Client: The target is a DUF4166 domain-containing protein from Pseudomonadota: MTSLMQQALGADWDALPPALKAHYGSGRIRDVGHLDIAYPGFMQGYLSLLSLFGALVNRAGQQLSTIVDKQIEGGRQSWRRTITYPDGRIRRFNSHWIHAGGNRLIEFVNPVLGLEMVVAVRDGVLRYQGRRFVAKLGPWLLTIPENWVLGHTTIVETAIDDVRFRMDFRLTHPLFGEVFRYAGVFEARSEATTR

The starting design is a 63-residue minibinder: SKEQLKKEMVLPRRAIRMFLQLKANGGDEKEKKALLKFLDKMEENGSEDMKEFVKQIREMVDQ

Predicted starting complex, target first:
């Protein structure tokens, strides 16, 4: 089974460095690393609300121990993020992804809300660009510009060496500037199925 | 513009609320007329993004 990223990149998959191919490999993958999370203070209340719906994280920090568990099942891929803070408290945020054709992926942070993004590789660097929010309203699927809600999403991922990669997620609103960022360094590990 | 973006952050939310209420109330004709009139106003002098949003809501009303 090919990964969703491999499907979206097609031939450009071959341009990914080994660390990113491991991160986007098929099967069960665990990323282990650390994460810096930052946002302006005025976002605190809103992020607390959003986190109740599974979107983003409502607590900033630096060098936070982070595990991301990923698996592909039934044409979709789940991502389960576990962030451990210095006081021992944990934040989780989960999502699932689908391939939407071409180089398009949609990440759903709950059953209702998703973000369509496009992916591309240039000079070994993987970039995501947000396109439109997707809202599932019962049987209806509504798409709206991302700037009407939270702003534009960019994700940049680069290899540091053969096993480690850096990722940098930014959410930038045309009226409020950068409203959320998380970034970190990770190593992907393939997890063997015990059954 | 900033003023148009502010409208684009507010008006669609109201339209979505009106749509959901219309469907929850079983397609009430008064509510349907009110929503369609509001969509006409939103489309008038609206951006291309606003016109596409209005088109989507109109299609959903017909379903």
């Amino acid at each position: 089974m090919t990964s969703l990223m491999q499907q979206a990149l097609g031939a450009d998959w071959d341009a990914l460095p080994p660390a990113l191919k491991a991160h986007y490999g098929s099967g069960r993958i665990r990323d282990v690393g650390h994460l810096d999370i930052a946002y302006p203070g005025f976002m605190q209340g809103y992020l607390s609300l959003l986190s109740l719906f599974g979107a983003l994280v409502n607590r900033a920090g630096q060098q936070l121990s982070t595990i991301v568990d990923k698996q592909i099942e039934g044409g979709r891929q789940s991502w389960r993020r576990t962030i451990t803070y210095p006081d021992g408290r944990i934040r989780r945020f989960n999502s699932h992804w689908i391939h939407a054709g071409g180089n398009r992926l949609i990440e759903f942070v709950n059953p209702v809300l998703g973000l369509e993004m496009v992916v591309a590789v240039r000079d070994g660097v993987l970039r995501y660009q947000g396109r439109r929010f997707v809202a599932k309203l019962g049987p209806w699927l509504l798409t709206i510009p991302e700037n009407w809600v939270l702003g534009h999403t960019t994700i940049v991922e680069t290899a540091i060496d053969d096993v480690r990669f850096r990722m940098d997620f930014r959410l930038t609103h045309p009226l409020f500037g950068e409203v959320f960022r998380y970034a970190g360094v990770f190593e992907a590990r393939s997890e063997a199925t015990t059954r | 513009s900033k003023e148009q973006l502010k409208k684009e952050m507010v008006l669609p939310r109201r339209a979505i609320r009106m749509f959901l209420q219309l469907k929850a109330n079983g397609g009430d004709e008064k509510e349907k007329k009110a929503l369609l009139k509001f969509l006409d106003k939103m489309e008038e002098n609206g951006s291309e993004d606003m016109k596409e949003f209005v088109k989507q809501i109109r299609e959903m009303v017909d379903q």

How does it sit?

Consultant: All structures and binding outcomes here are computed, not measured. Binder helices 1 and 3 cover a largely hydrophobic patch. Glu8, Met9, Pro12, Asp49, Met50 and Phe53 surround the target's Trp148, while Gln56 hydrogen-bonds to its Thr143. Target Leu175 and Trp140 flank the site. Throughout, residues numbered above 63 are the target's, and substitutions are in the binder.

Client: Met60 rests against Trp140. What does Met60→His do to affinity?

Consultant: It lowers predicted affinity. Histidine keeps that contact and hydrogen-bonds to Leu141's backbone, but the Met9–His173 contact and Gln63–Trp140 bond disappear, perhaps outweighing the gain.

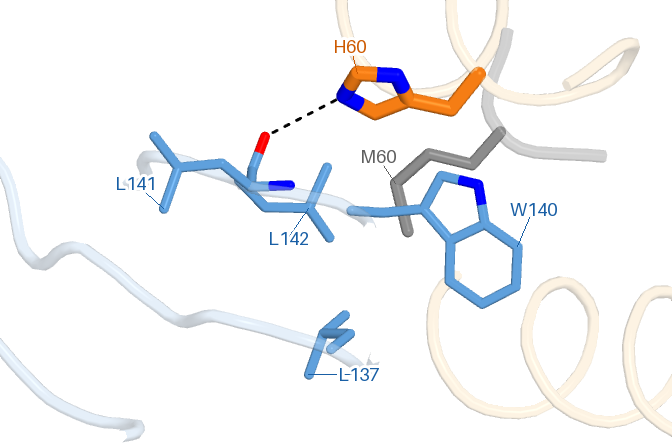
Met60→His near Trp140 and Leu141, with the old side chain gray, the new orange and target residues blue. Each close-up shows one of several predicted models, with close polar atoms joined by dashes; the discussion ignores those that don't recur across predictions.

Client: Glu8 touches and hydrogen-bonds to Trp148. Would Glu8→Asp, with Met60→Ala beside Trp140, strengthen the grip?

Consultant: No, the modelled grip weakens. Both tryptophans stay in contact, but the hydrogen bond goes. Shorter reach at either position may be responsible.

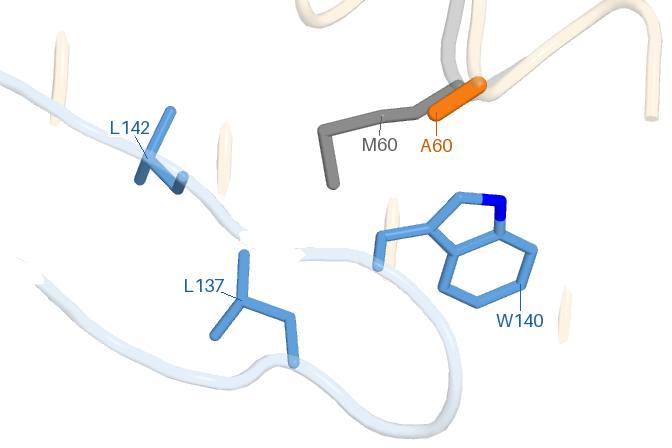
Met60→Ala near target Leu137, Trp140 and Leu142.

Client: Judge Glu48→Asp, at a position without lasting target contact: does binding drop?

Consultant: No, predicted binding holds steady. Aspartate is equally uninvolved, and the starting design remains our reference for comparison.

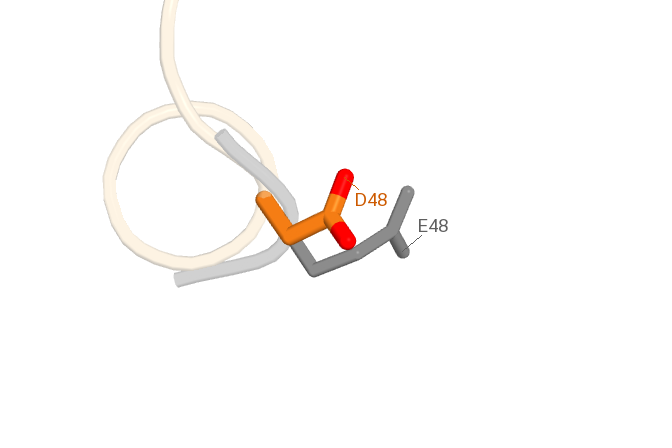
Glu48→Asp, with no target residue close enough to show.

Client: Gln63 hydrogen-bonds to Trp140. What does Gln63→Leu do?

Consultant: It lowers computed affinity. Leucine only grazes the ring and its side chain cannot hydrogen-bond, which probably explains the loss.

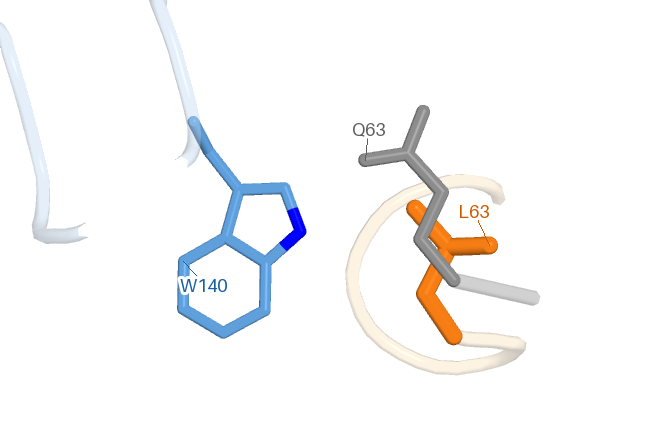
Gln63→Leu beside target Trp140.

Client: Pro12 lies against Trp148, and Met60 against Trp140. Would Pro12→Ser with Met60→His strengthen binding?

Consultant: Yes, predicted binding strengthens, and this becomes the reference. Both contacts persist, and His60 bonds to Leu141's backbone. Lys6 now reaches Leu175 and Leu20 reaches Leu137, although Glu8 and Gln63 lose their hydrogen bonds and Phe53 leaves Ile144. Since His60 alone hurt, serine seems decisive, perhaps by relieving proline's strain on helix 1.

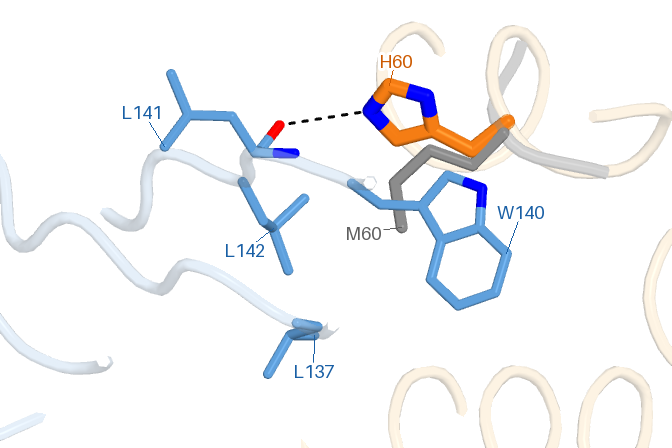
Met60→His near target Trp140, Leu141 and Leu142.

Client: Leu5 touches Asn147, Pro174 and Leu175; Phe53 touches Leu142 and Trp148. Judge Leu5→Gln with Phe53→Ala: does binding drop?

Consultant: Yes, predicted binding drops sharply, and the binder cannot be placed reliably. Losing hydrophobic packing on both helices is a plausible cause, though their shares are unknown.

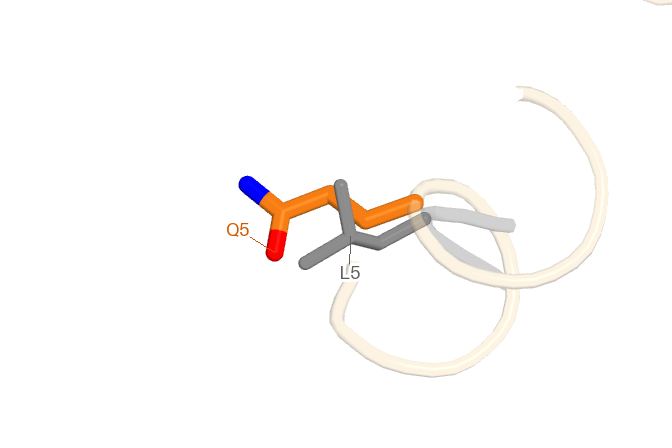
Leu5→Gln, with the old binder overlaid on the new pose and no target residue close enough to show.

Client: Lys6 meets Leu175, while His60 touches Trp140 and bonds to Leu141. What do Lys6→Asp and His60→Ile do?

Consultant: They lower expected affinity. Aspartate hardly reaches Leu175, and isoleucine keeps Trp140 without the backbone bond. Ile16, Phe19 and Leu20 also lose their target contacts, suggesting that helix 1 shifts.

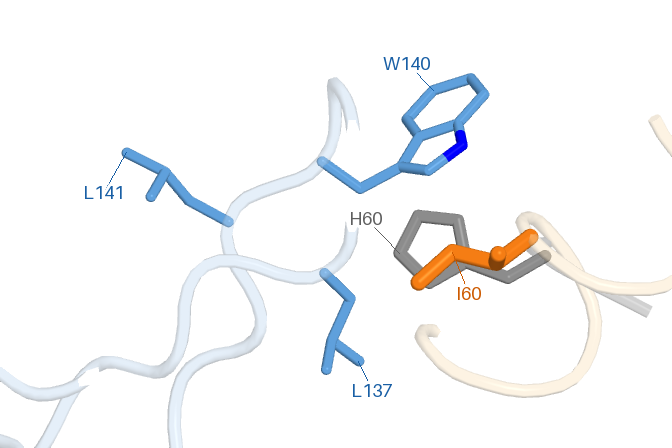
His60→Ile near target Leu137, Trp140 and Leu141.

Client: Ile57 leans on Leu142. Would Ile57→Val tighten the grip?

Consultant: No, modelled binding stays roughly where it was. Valine still reaches Leu142, so the extra carbon seems dispensable.

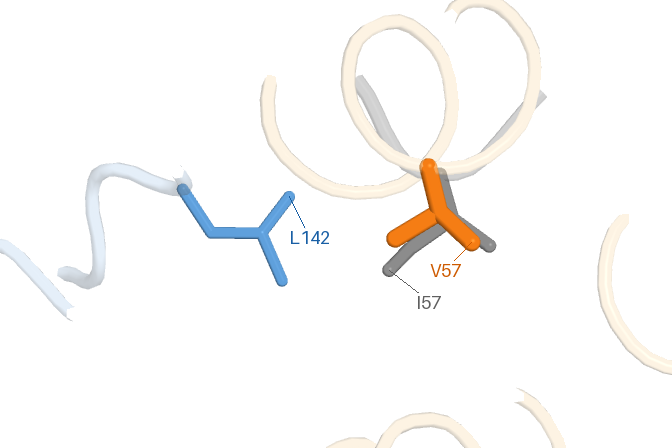
Ile57→Val beside target Leu142.

Client: Leu5 sits by Asn147, Pro174 and Leu175, and Glu8 by Trp148. Judge Leu5→Trp with Glu8→Met: does binding drop?

Consultant: Yes, steeply in the prediction, leaving no trustworthy pose. Tryptophan may be too bulky for leucine's place, but methionine could contribute.

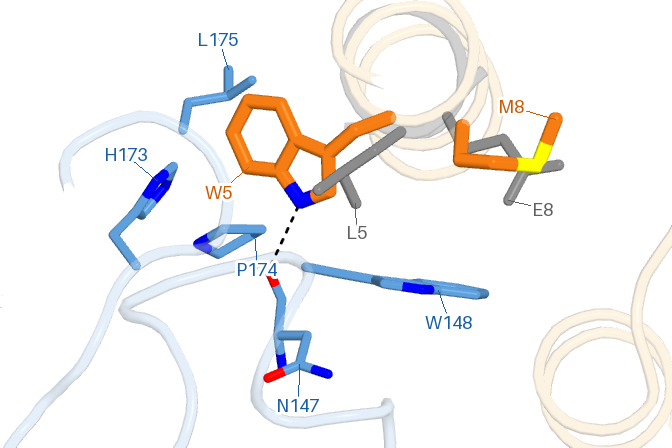
Leu5→Trp and Glu8→Met near target Asn147, Trp148, Pro174 and Leu175.

Client: Phe53 bridges Leu142 and Trp148; His60 engages Trp140 and Leu141. What do Phe53→Leu and His60→Leu do?

Consultant: Nothing meaningful; predicted affinity holds steady. The leucines preserve the packing at both positions, which apparently suffices despite losing the Leu141 bond and the Ile57–Leu142 contact.

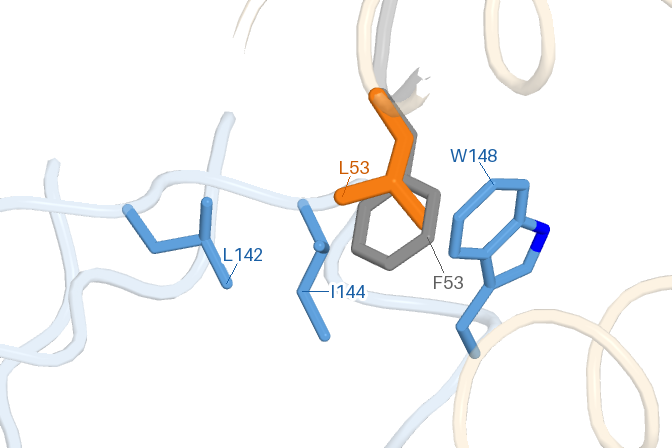
Phe53→Leu near target Leu142, Ile144 and Trp148.

Client: Lys23 touches Trp140, and Ile57 touches Leu142. Would Lys23→Met with Ile57→Val strengthen binding?

Consultant: No, computed binding is about the same. Methionine finds no stable partner, valine only brushes Trp140, and His60 loses its backbone bond. The lost interactions appear to matter little.

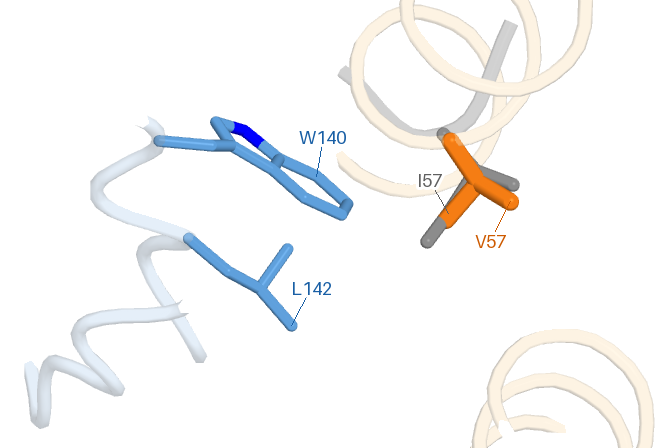
Ile57→Val near target Trp140 and Leu142.

Client: Lys6 rests on Leu175, and Lys23 on Trp140. Judge Lys6→Leu with Lys23→Arg: does binding drop?

Consultant: No, predicted binding climbs, and both substitutions enter the reference. Leu6 packs against Leu175, while Arg23 has no persistent contact. The Leu20–Leu137 and Ile57–Leu142 contacts go, as does His60's backbone bond. A better hydrophobic match for Leu175 is plausible, but neither substitution is tested alone.

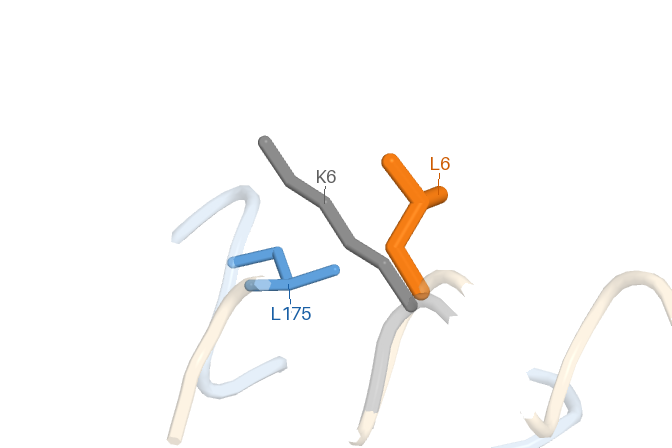
Lys6→Leu beside target Leu175.

Client: Leu6 meets Leu175; Gln56 touches Leu142 and Thr143, bonding to the latter's backbone and side chain. What do Leu6→Val and Gln56→Thr do?

Consultant: They greatly lower predicted affinity, and the pose becomes uncertain. Both replacements are shorter and beta-branched, so they may sacrifice reach and helix stability.

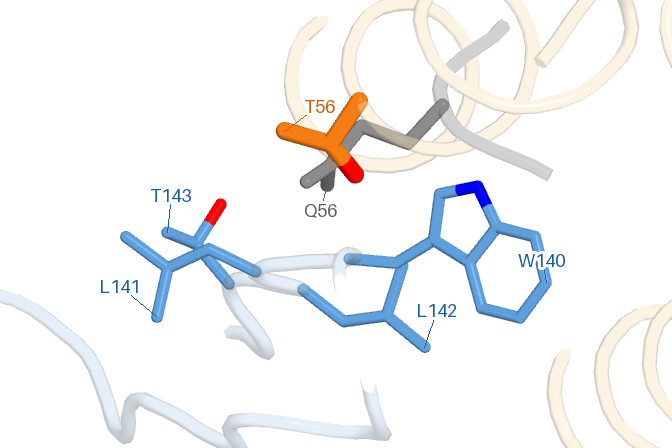
Gln56→Thr near target Leu142 and Thr143.

Client: Asp49 contacts Pro145 and Trp148. Would Asp49→Glu strengthen the grip?

Consultant: No, the modelled grip scarcely changes. Glutamate keeps only Pro145, suggesting that this position's Trp148 contact is expendable.

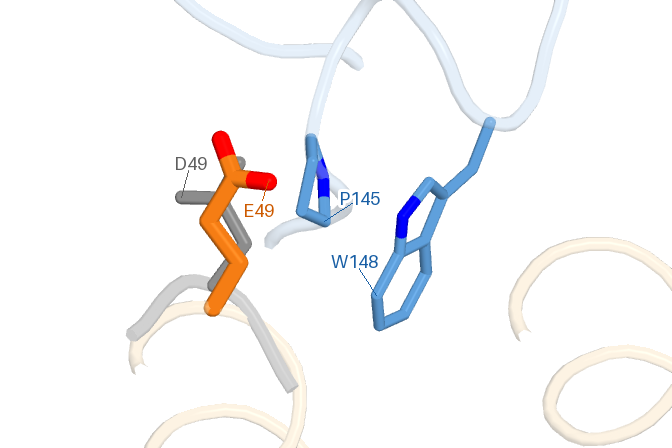
Asp49→Glu near target Pro145 and Trp148.

Client: Ser12 touches Trp148. Judge Ser12→Trp: does binding drop?

Consultant: No, predicted binding climbs, giving a new reference. Trp12 spreads across Ile144, Trp148 and Val149 and hydrogen-bonds to Trp148's backbone. Its large ring probably buries hydrophobic surface that serine left exposed.

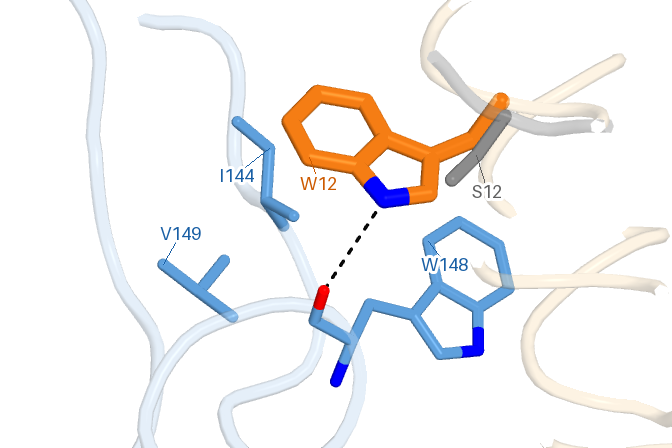
Ser12→Trp near target Ile144, Trp148 and Val149.

Client: Arg13 now bonds to Trp148's backbone, while Phe53 covers Leu142 and Trp148. What do Arg13→Phe and Phe53→Leu do?

Consultant: They lower computed affinity severely, with no dependable pose. Leu53 was tolerated earlier, which casts suspicion on losing arginine's bond, but its surroundings have since changed, so either could matter.

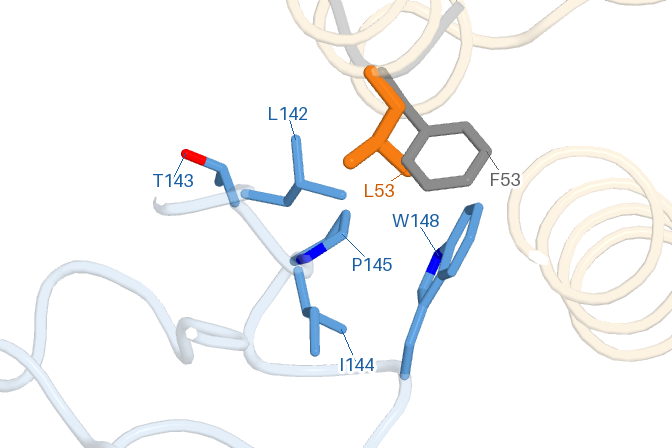
Phe53→Leu near target Leu142, Ile144 and Trp148.

Client: Gln56 touches Leu142 and bonds to Thr143; Ile57 now meets Trp140. Would Gln56→Met with Ile57→Phe strengthen binding?

Consultant: No, the predicted grip is far weaker. Methionine lies against Leu142 and Thr143 without hydrogen bonds, and phenylalanine contacts Leu142 instead of Trp140. Losing the polar anchor is a likely cause, though the added bulk may also hurt.

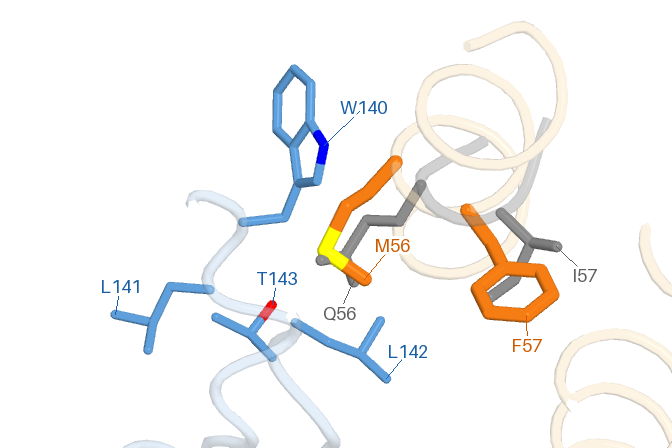
Gln56→Met and Ile57→Phe near target Trp140, Leu142 and Thr143.

Client: Lys2 touches Leu175, and Met50 touches Trp148. Judge Lys2→Thr with Met50→Phe: does binding drop?

Consultant: Yes, predicted binding drops. Both keep their partners. Asp49 loses Trp148, but a similar loss was harmless before, so the contacts do not explain this result.

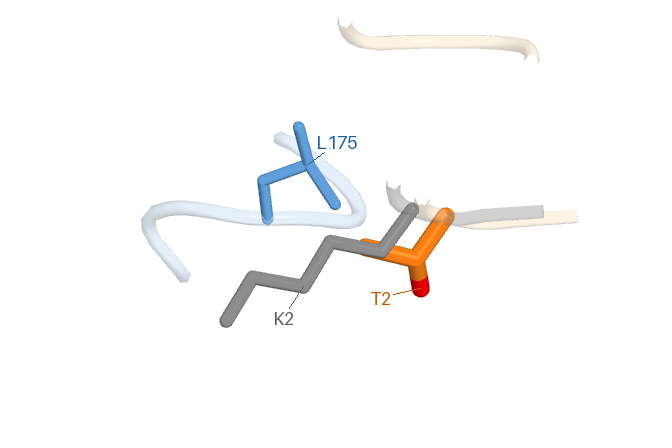
Lys2→Thr beside target Leu175.

Client: Which design comes out best overall?

Consultant: The one carrying Lys6→Leu, Pro12→Trp by way of serine, Lys23→Arg and Met60→His: SKEQLLKEMVLWRRAIRMFLQLRANGGDEKEKKALLKFLDKMEENGSEDMKEFVKQIREHVDQ

It is predicted to bind far better than the start, with a confidently modelled interface.

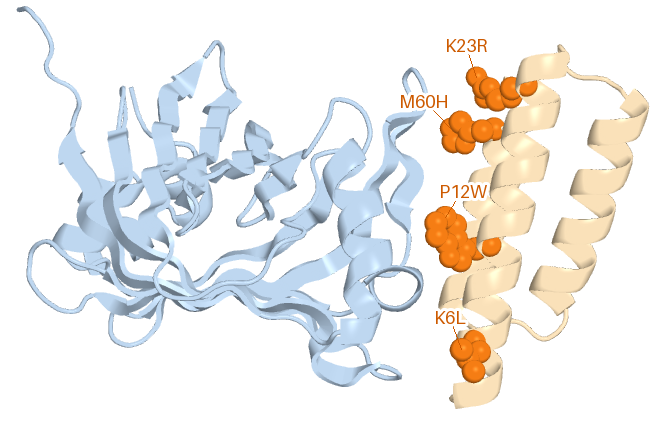
The final complex, with the target pale blue, the binder pale orange and side chains that differ from the start as orange spheres.

Client: What does this target want from a binder?

Consultant: The predictions favor hydrophobic cover around target Trp148, from binder Met9, Met50, Phe53 and especially Trp12, the clearest individual gain. They also favor leucines at 5 and 6 against Leu175, and keeping the hydrogen bonds from Gln56 to Thr143 and from Arg13 to Trp148's backbone, though that evidence comes from paired substitutions. Phe19, Ile57 and His60 cover Trp140, with the choice at 60 depending on context. Positions 48, 49 and 57 tolerate conservative changes.

The predictions argue against proline at 12 and, less certainly, against a polar or oversized residue at 5, short side chains at 6, alanine at 53, and replacements at 13 or 56 that cannot reach and hydrogen-bond to the target.